# Substitutions in a nanobody designed against bacterial HPr

The starting design was a 113-residue nanobody (VHH) modelled against the bacterial phosphocarrier protein HPr.

Target sequence: MREEQVTIKDEFGMHLRSIMSLVEVAKSFKSEIVVQFGDEIADGKSPWALLALGIIAGSKITLRAEGDDENEAMAKLLQLAENNFIRPEESPK

Starting design: QVQLVESGGGLVQPGRSLRLSCAASGYTFRFLTMAWYRQAPGKQRELVASISFEGSTDYADSVKGRFTISRDNGKNTVYLQMNSLKPEDTAVYYCNVGRLFYWGQGTQVTVSS

Predicted complex (target, then binder):
């Protein structure tokens, strides 16, 4: 299992774009992904579960990944979070 | 600290019913998939039933029509109603939250004459 804490810097918290970007990345991996906010944990592959968490600006959230590709999944999720949940779709590798 | 505590297992005769309960604590799990797995002696652990955040259910073919999974988010609890029990249902039943993440210690179900 991999576990990392990130801070949500967007002044409006996690909104639909940020949530959909997280979900899209999470779904590209076989690992299970969960997001903890406070005393609640949500499925990181469910847009509705993440929206229902109500993550606000400046919050710390915990990302957890469990599975065979957990290291790759966490690396990608941390990169996404560092880039304010904006996917670098046109960035060359 | 996450704790999942199963209850409701026991020894029953074929054709009878049991209801398993799993109370979760440490975190609120209303936004995660909850499930029941089972493991018979000498066999791998297998999914029995799952229920999503939205209430969508899935069942192993061997239990469809006999078992019903449900959840009570107010009690942070998941249930398994097991009807028409067969000797083949004999196993340790494990509560699960978050697919790979959180597991209970298991409760024994034995179906025998």
């Amino acid at each position: 299992m991999r576990e990392e804490q990130v801070t949500i810097k967007d002044e409006f918290g996690m909104h639909l774009r940020s949530i959909m970007s997280l979900v899209e990345v999470a779904k590209s991996f076989k690992s299970e992904i969960v997001v903890q906010f406070g005393d609640e944990i949500a499925d990181g592959k469910s847009p509705w579960a993440l929206l229902a968490l109500g993550i606000i600006a400046g919050s710390k959230i915990t990302l957890r990944a469990e599975g065979d590709d957990e290291n790759e999944a966490m690396a990608k999720l941390l990169q996404l979070a560092e880039n304010n949940f904006i996917r670098p779709e046109e960035s060359p590798k | 600290q996450v704790q999942l505590v199963e209850s409701g297992g026991g020894l029953v005769q074929p054709g009878r019913s049991l209801r398993l309960s799993c109370a979760a604590s440490g975190y609120t799990f209303r936004f995660l998939t909850m499930a029941w797995y089972r493991q018979a002696p000498g066999k791998q652990r297998e999914l029995v039933a799952s229920i999503s955040f939205e209430g969508s259910t899935d069942y192993a073919d061997s239990v469809k029509g006999r078992f019903t999974i449900s959840r009570d988010n107010g009690k942070n609890t998941v249930y398994l109603q097991m009807n028409s029990l067969k000797p083949e249902d004999t196993a340790v039943y494990y509560c699960n939250v978050g697919r790979l993440f959180y597991w209970g210690q298991g409760t024994q179900v034995t179906v025998s004459s």

Residues are numbered sequentially along each chain, without an antibody numbering scheme. All structures and outcomes came from prediction and scoring, with nothing measured experimentally.

CDR1 lay along the target's Asp39–Asp43 stretch, forming backbone hydrogen bonds through Thr28 and Phe31. Phe53 of CDR2 rested on a target helix, while CDR3 covered the strands bearing the target's Glu32 and Glu66. Each mutant was compared with the working design, the best obtained up to that point.

## Thr28→Arg

Thr28→Arg in CDR1 scored above the starting design and became the working design. Arginine kept the backbone hydrogen bonds to the target's Asp39 and Ile41 and the packing against Glu40, and added packing against Asp39. A long, cationic side chain plausibly suited this acidic patch, although it formed no salt bridge here.

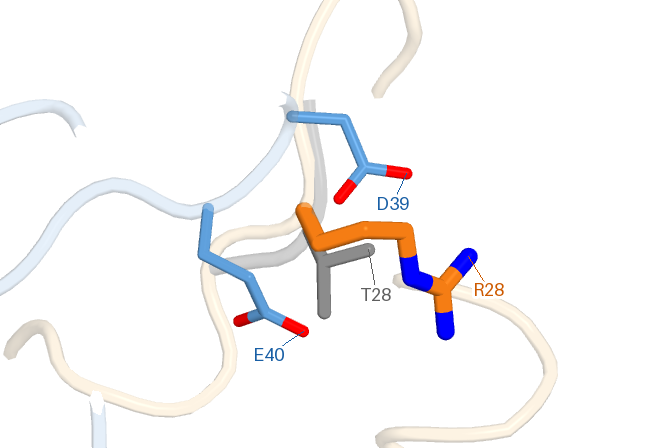
Thr28→Arg beside target Asp39 and Glu40, with the old side chain in gray, the new one in orange and target residues in blue. Each close-up shows one of several predicted models, with close polar atoms joined by dashes; some don't hold up in repeat predictions, and the text doesn't count them.

## Arg99→Ile

The CDR3 mutant Arg99→Ile was expected to be a much weaker binder. Arginine had formed salt bridges with the target's Glu32 and Asp43, and without it the complex could not be modelled with confidence. Isoleucine probably left these carboxylates without a charged partner.

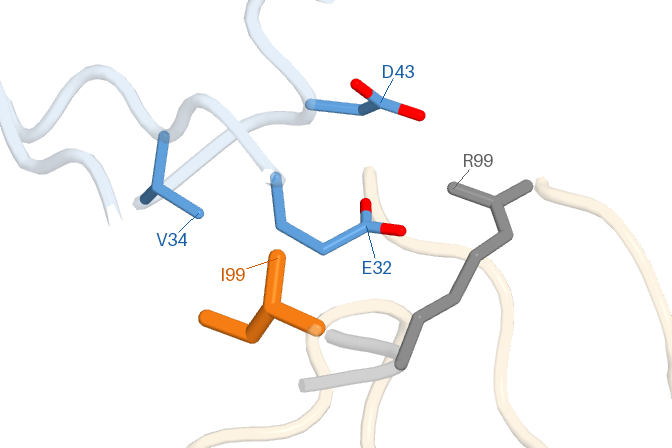
Arg99→Ile with target Glu32, Val34 and Asp43.

## Arg30→Asn

Arg30→Asn in CDR1 scored far below the working design. The salt bridge to the target's Glu40 gave way to a glancing contact, suggesting that asparagine lacked the necessary reach and charge. The binder's Arg28 paired with Glu40 instead, but its Phe31 lost the backbone hydrogen bond to Asp43, and its Phe53 lost contact with Ala49.

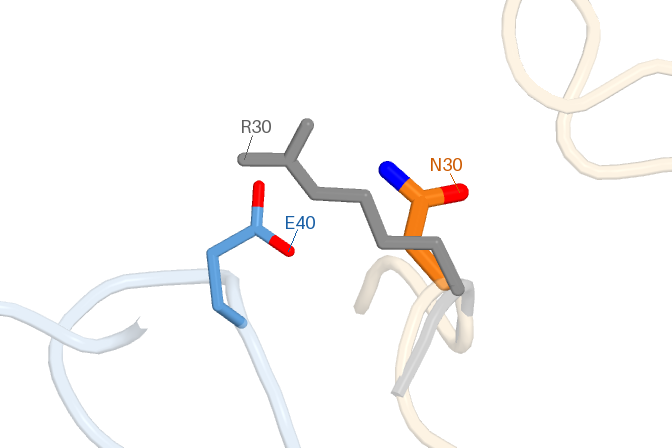
Arg30→Asn next to target Glu40.

## Phe31→Leu and Leu100→Lys

Together, Phe31→Leu in CDR1 and Leu100→Lys in CDR3 were superior by the score, and both were carried forward. Like phenylalanine, Leu31 packed against the target's Ala42, Ala49, Ala52 and Leu53 and hydrogen-bonded to the Asp43 backbone. Lys100 kept the contacts with Glu32 and Glu66, placing a positive charge near both acids without a salt bridge. The binder's Arg30 also gained packing against Glu40. The improvement could not be assigned to either substitution alone.

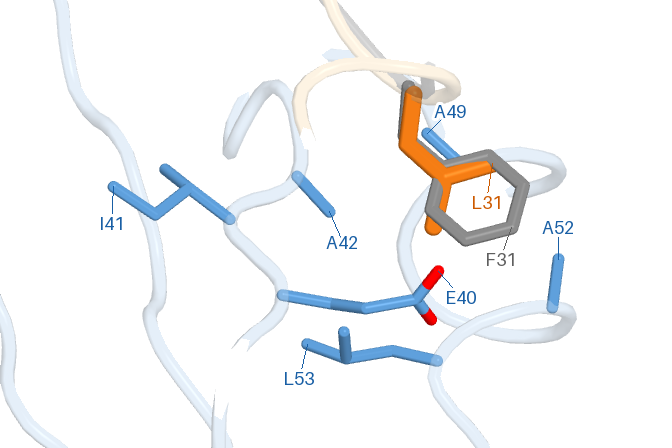
Phe31→Leu among target Ala42, Ala49, Ala52 and Leu53.

## Arg30→Lys and Tyr102→Leu

Combining Arg30→Lys in CDR1 with Tyr102→Leu in CDR3 gave a far poorer predicted binder. Arg30 had packed and formed a salt bridge with the target's Glu40, while Tyr102 had rested on Ile41. The mutant had no reliable binding pose. Lysine preserved the charge and leucine the hydrophobicity, so the shape of either original side chain may have mattered.

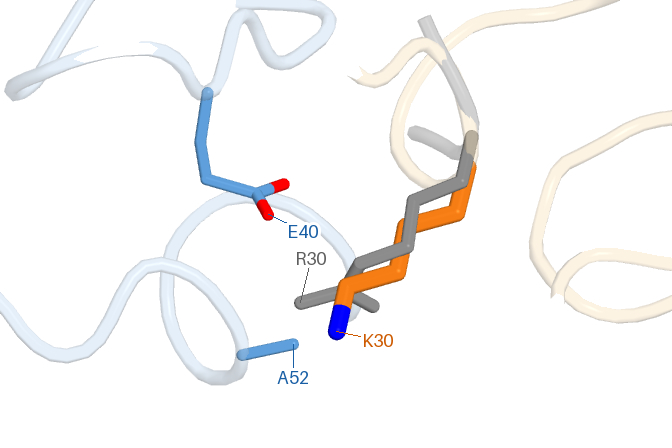
Arg30→Lys with target Glu40 and Ala52.

## Arg28→Lys

Arg28→Lys was inferior by the score. Lysine retained the backbone hydrogen bonds to the target's Asp39 and Ile41 and the packing against Asp39 and Glu40, and even added a salt bridge to Asp39. The contacts therefore did not explain the decline, and an extra ion pair was no guarantee of improvement.

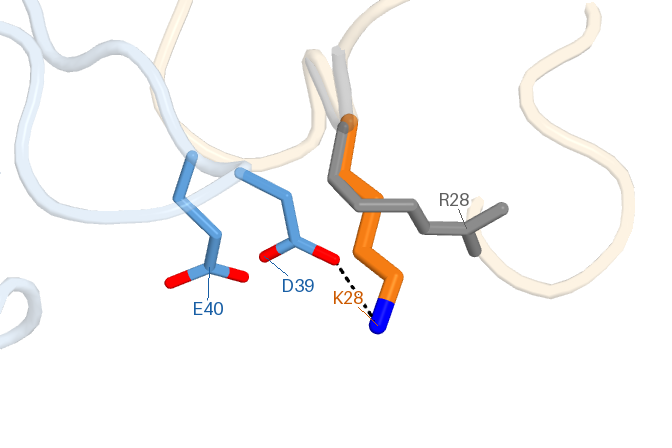
Arg28→Lys beside target Asp39 and Glu40.

## Phe101→Ile

With Phe101→Ile in CDR3, the design was expected to bind much more weakly. The ring had spread across the target's Met1, Glu32 to Val34, and Arg64 to Glu66. Isoleucine reached only Glu32 and Val34, and the binder's neighbouring Lys100 lost contact with Glu66. A broad, flat side chain appeared necessary to span the adjacent strands.

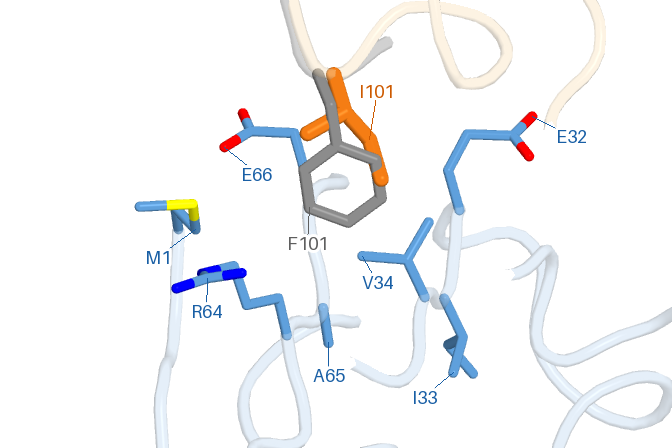
Phe101→Ile with target Met1, Glu32, Ile33, Val34, Arg64, Ala65 and Glu66.

## Leu31→Ile

The Leu31→Ile mutant scored far below the working design. Leucine had sat between the target's Ala42 and the helix carrying Ala49, Ala52 and Leu53, whereas the isoleucine mutant could not be placed confidently. Both leucine and phenylalanine had fitted here, so branching at the β-carbon may have hindered packing or the backbone hydrogen bond to Asp43.

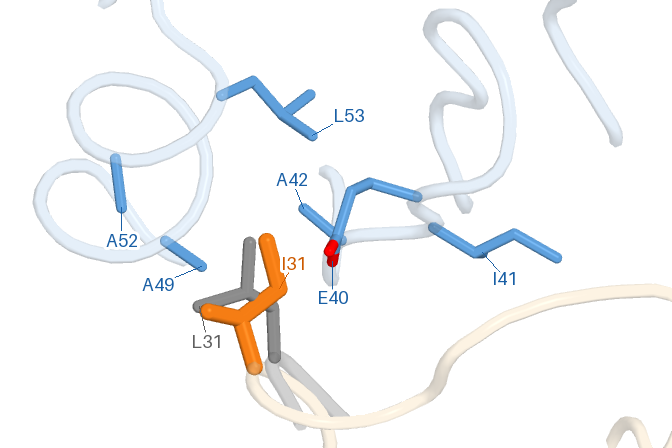
Leu31→Ile among target Ala42, Ala49, Ala52 and Leu53.

## Leu32→Phe

Leu32→Phe in CDR1 produced a much poorer predicted binder. Leucine had lain against the target's Ile41, Ala42 and Asp43, and no dependable pose emerged after its replacement. The larger, rigid ring may not have fitted against this strand.

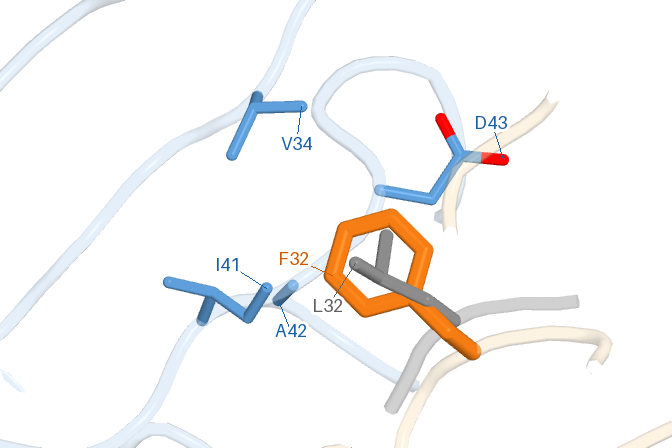
Leu32→Phe with target Val34, Ile41, Ala42 and Asp43.

## Arg30→Leu and Gly98→Tyr

The mutant carrying Arg30→Leu in CDR1 and Gly98→Tyr in CDR3 was far inferior by the score. Its placement on the target was uncertain. Leucine could not reproduce the salt bridge to the target's Glu40, and tyrosine added bulk where glycine had only grazed Glu32. Charge loss, crowding or both could have been responsible.

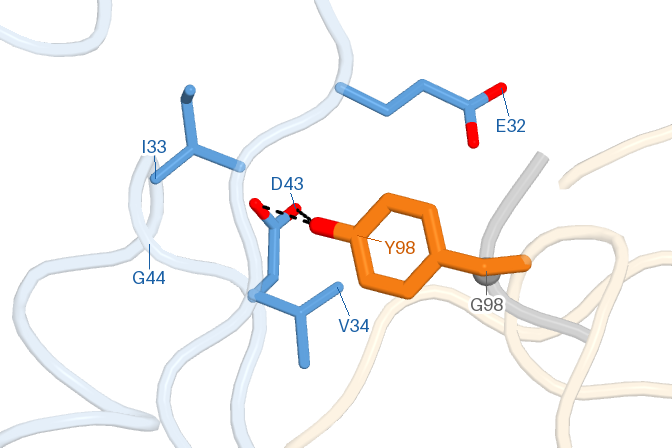
Gly98→Tyr with target Glu32, Ile33, Val34, Asp43 and Gly44.

## Arg28→Thr and Leu31→Phe

Arg28→Thr and Leu31→Phe, which restored the starting CDR1, scored far below the working design. Thr28 kept its backbone hydrogen bonds but lost packing against the target's Asp39, while Phe31 touched the same residues as leucine. The binder's Arg30 lost its packing against Glu40. These modest changes hardly explained so large a drop, but the result supported keeping Arg28 and Leu31 together.

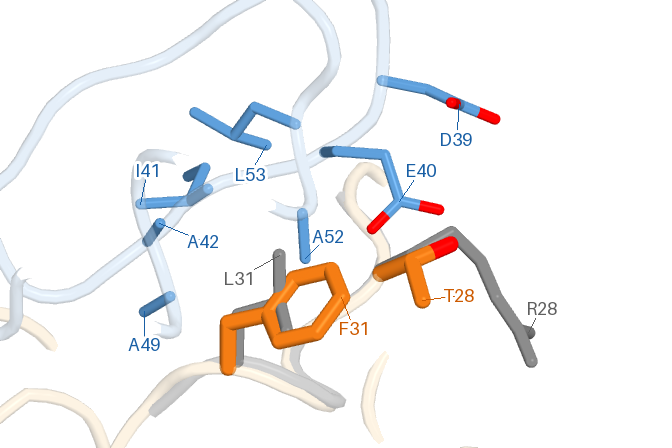
Leu31→Phe and Arg28→Thr with target Asp39 to Ala42, Ala49, Ala52 and Leu53.

## Lys100→His

A much weaker binder was predicted for Lys100→His. Lysine had packed against the target's Glu32 and Glu66, whereas histidine merely brushed Glu32. Uncharged leucine had also reached both in earlier designs, so the ring's shape may have mattered as well as the loss of charge.

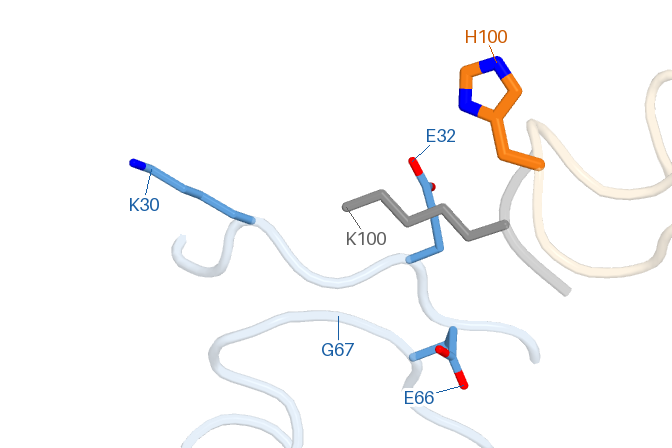
Lys100→His with target Lys30, Glu32, Glu66 and Gly67.

## Leu32→Ser and Lys100→Leu

Leu32→Ser paired with Lys100→Leu was far inferior by the score. Ser32 still touched the target's Ile41 and Ala42 but not Asp43, and Leu100 kept Glu32 but not Glu66. Elsewhere in the binder, Phe101 lost contact with Ile33, Tyr102 exchanged packing on Ile41 for a hydrogen bond to Arg64, and Phe29 met Ile41. Reduced hydrophobic packing at position 32 and charge loss at 100 were both plausible causes.

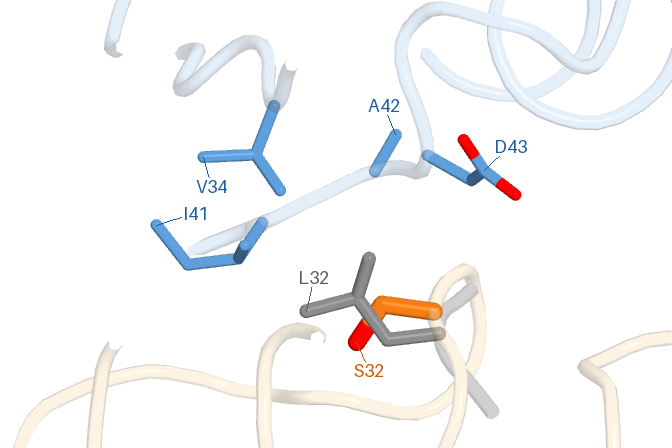
Leu32→Ser with target Val34, Ile41, Ala42 and Asp43.

## Tyr102→Asn

Tyr102→Asn made a far poorer predicted binder. Tyrosine had packed against the target's Ile41, and the mutant yielded no trustworthy pose. A small polar amide probably covered this hydrophobic side chain poorly, although the ring may also have supported the conformation of CDR3.

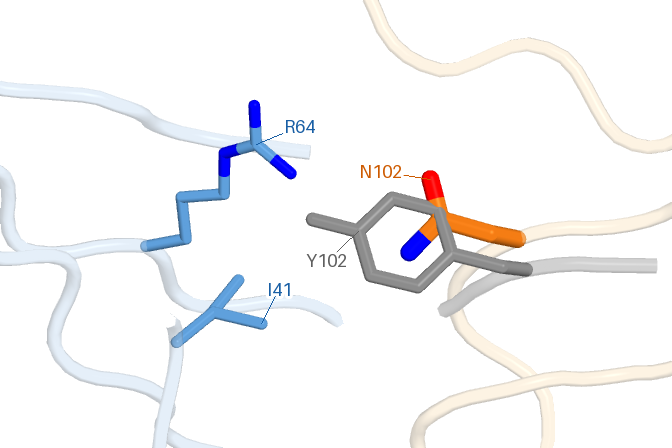
Tyr102→Asn with target Ile41 and Arg64.

## Tyr27→Leu

The CDR1 substitution Tyr27→Leu was expected to give a stronger binder and was adopted into the working design. Leucine gave up the hydrogen bonds that tyrosine had made to the target's Gln36 and Arg64, but kept the packing against Gln36, Asp39 and Ile41. The binder's Phe29 gained contact with Ile41, and its Leu32 with Val34. The smaller side chain may have let the loop settle more closely onto these hydrophobic residues.

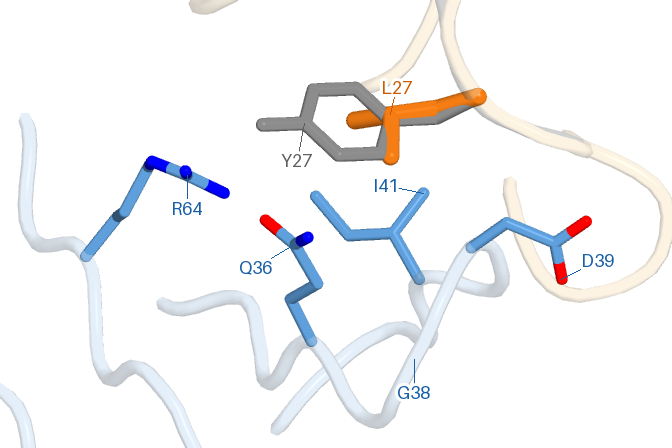
Tyr27→Leu with target Gln36, Gly38, Asp39, Ile41 and Arg64.

## Phe53→Asn

Phe53→Asn in CDR2 scored far below the working design. Phenylalanine had packed against Trp48 and Ala49 on the target helix, whereas asparagine only skimmed these residues and Ser46. The binder's Lys100 also lost contact with Glu32 and Glu66, although its Arg28 gained a salt bridge to Glu40. Losing the hydrophobic contact may thus have shifted the nanobody as a whole.

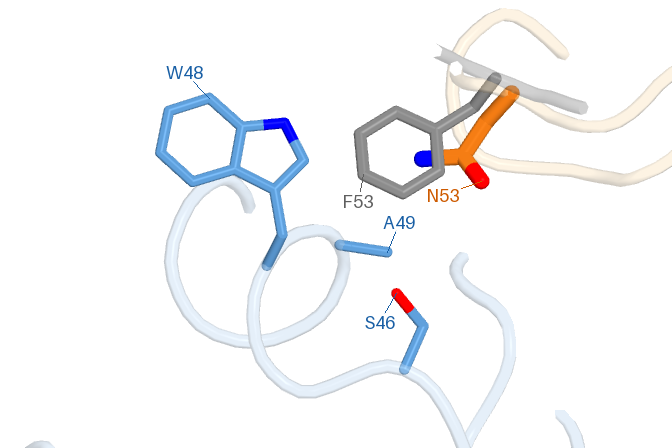
Phe53→Asn with target Ser46, Trp48 and Ala49.

## The final design and what the predictions favored

The best design carried Tyr27→Leu, Thr28→Arg, Phe31→Leu and Leu100→Lys. It scored far above the starting design, and its interface was predicted with confidence.

Final design: QVQLVESGGGLVQPGRSLRLSCAASGLRFRLLTMAWYRQAPGKQRELVASISFEGSTDYADSVKGRFTISRDNGKNTVYLQMNSLKPEDTAVYYCNVGRKFYWGQGTQVTVSS

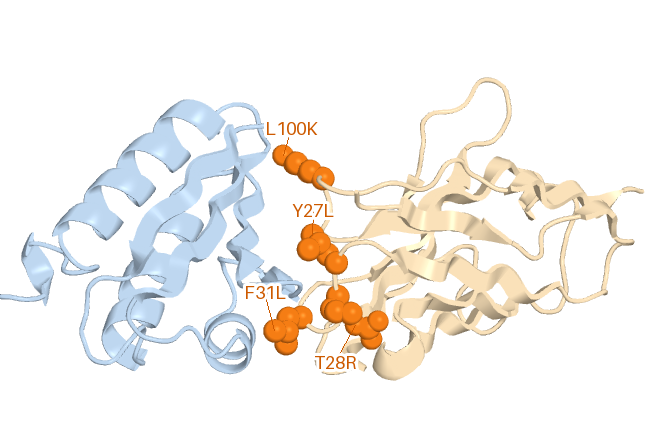
The final complex, with the target in pale blue, the binder in pale orange and the side chains that differ from the start as orange spheres.

The predictions favored a binder that hydrogen-bonded to the backbone of the target's Asp39, Ile41 and Asp43 and placed long, cationic side chains beside the acidic residues. Arginine was preferred at binder positions 28 and 30, near Asp39 and Glu40, and at 99, bridging Glu32 and Asp43. Lysine at 100 lay against Glu32 and Glu66, although its advantage over leucine was not isolated.

Hydrophobic contacts appeared to depend on shape. The favored design had leucines at binder positions 27 and 32 against the target's strands, and at 31 between strand and helix. Aromatic rings were preferred at 53 against Trp48, at 101 across the Val34 and Ala65 strands, and at 102 against Ile41.

The predictions argued against shortening or neutralizing the binder's Arg30 and Arg99, replacing its interface rings at 53, 101 and 102 with smaller side chains, or placing a ring at 32 or histidine at 100. Even the conservative choices of lysine at 28 and isoleucine at 31 were disfavored.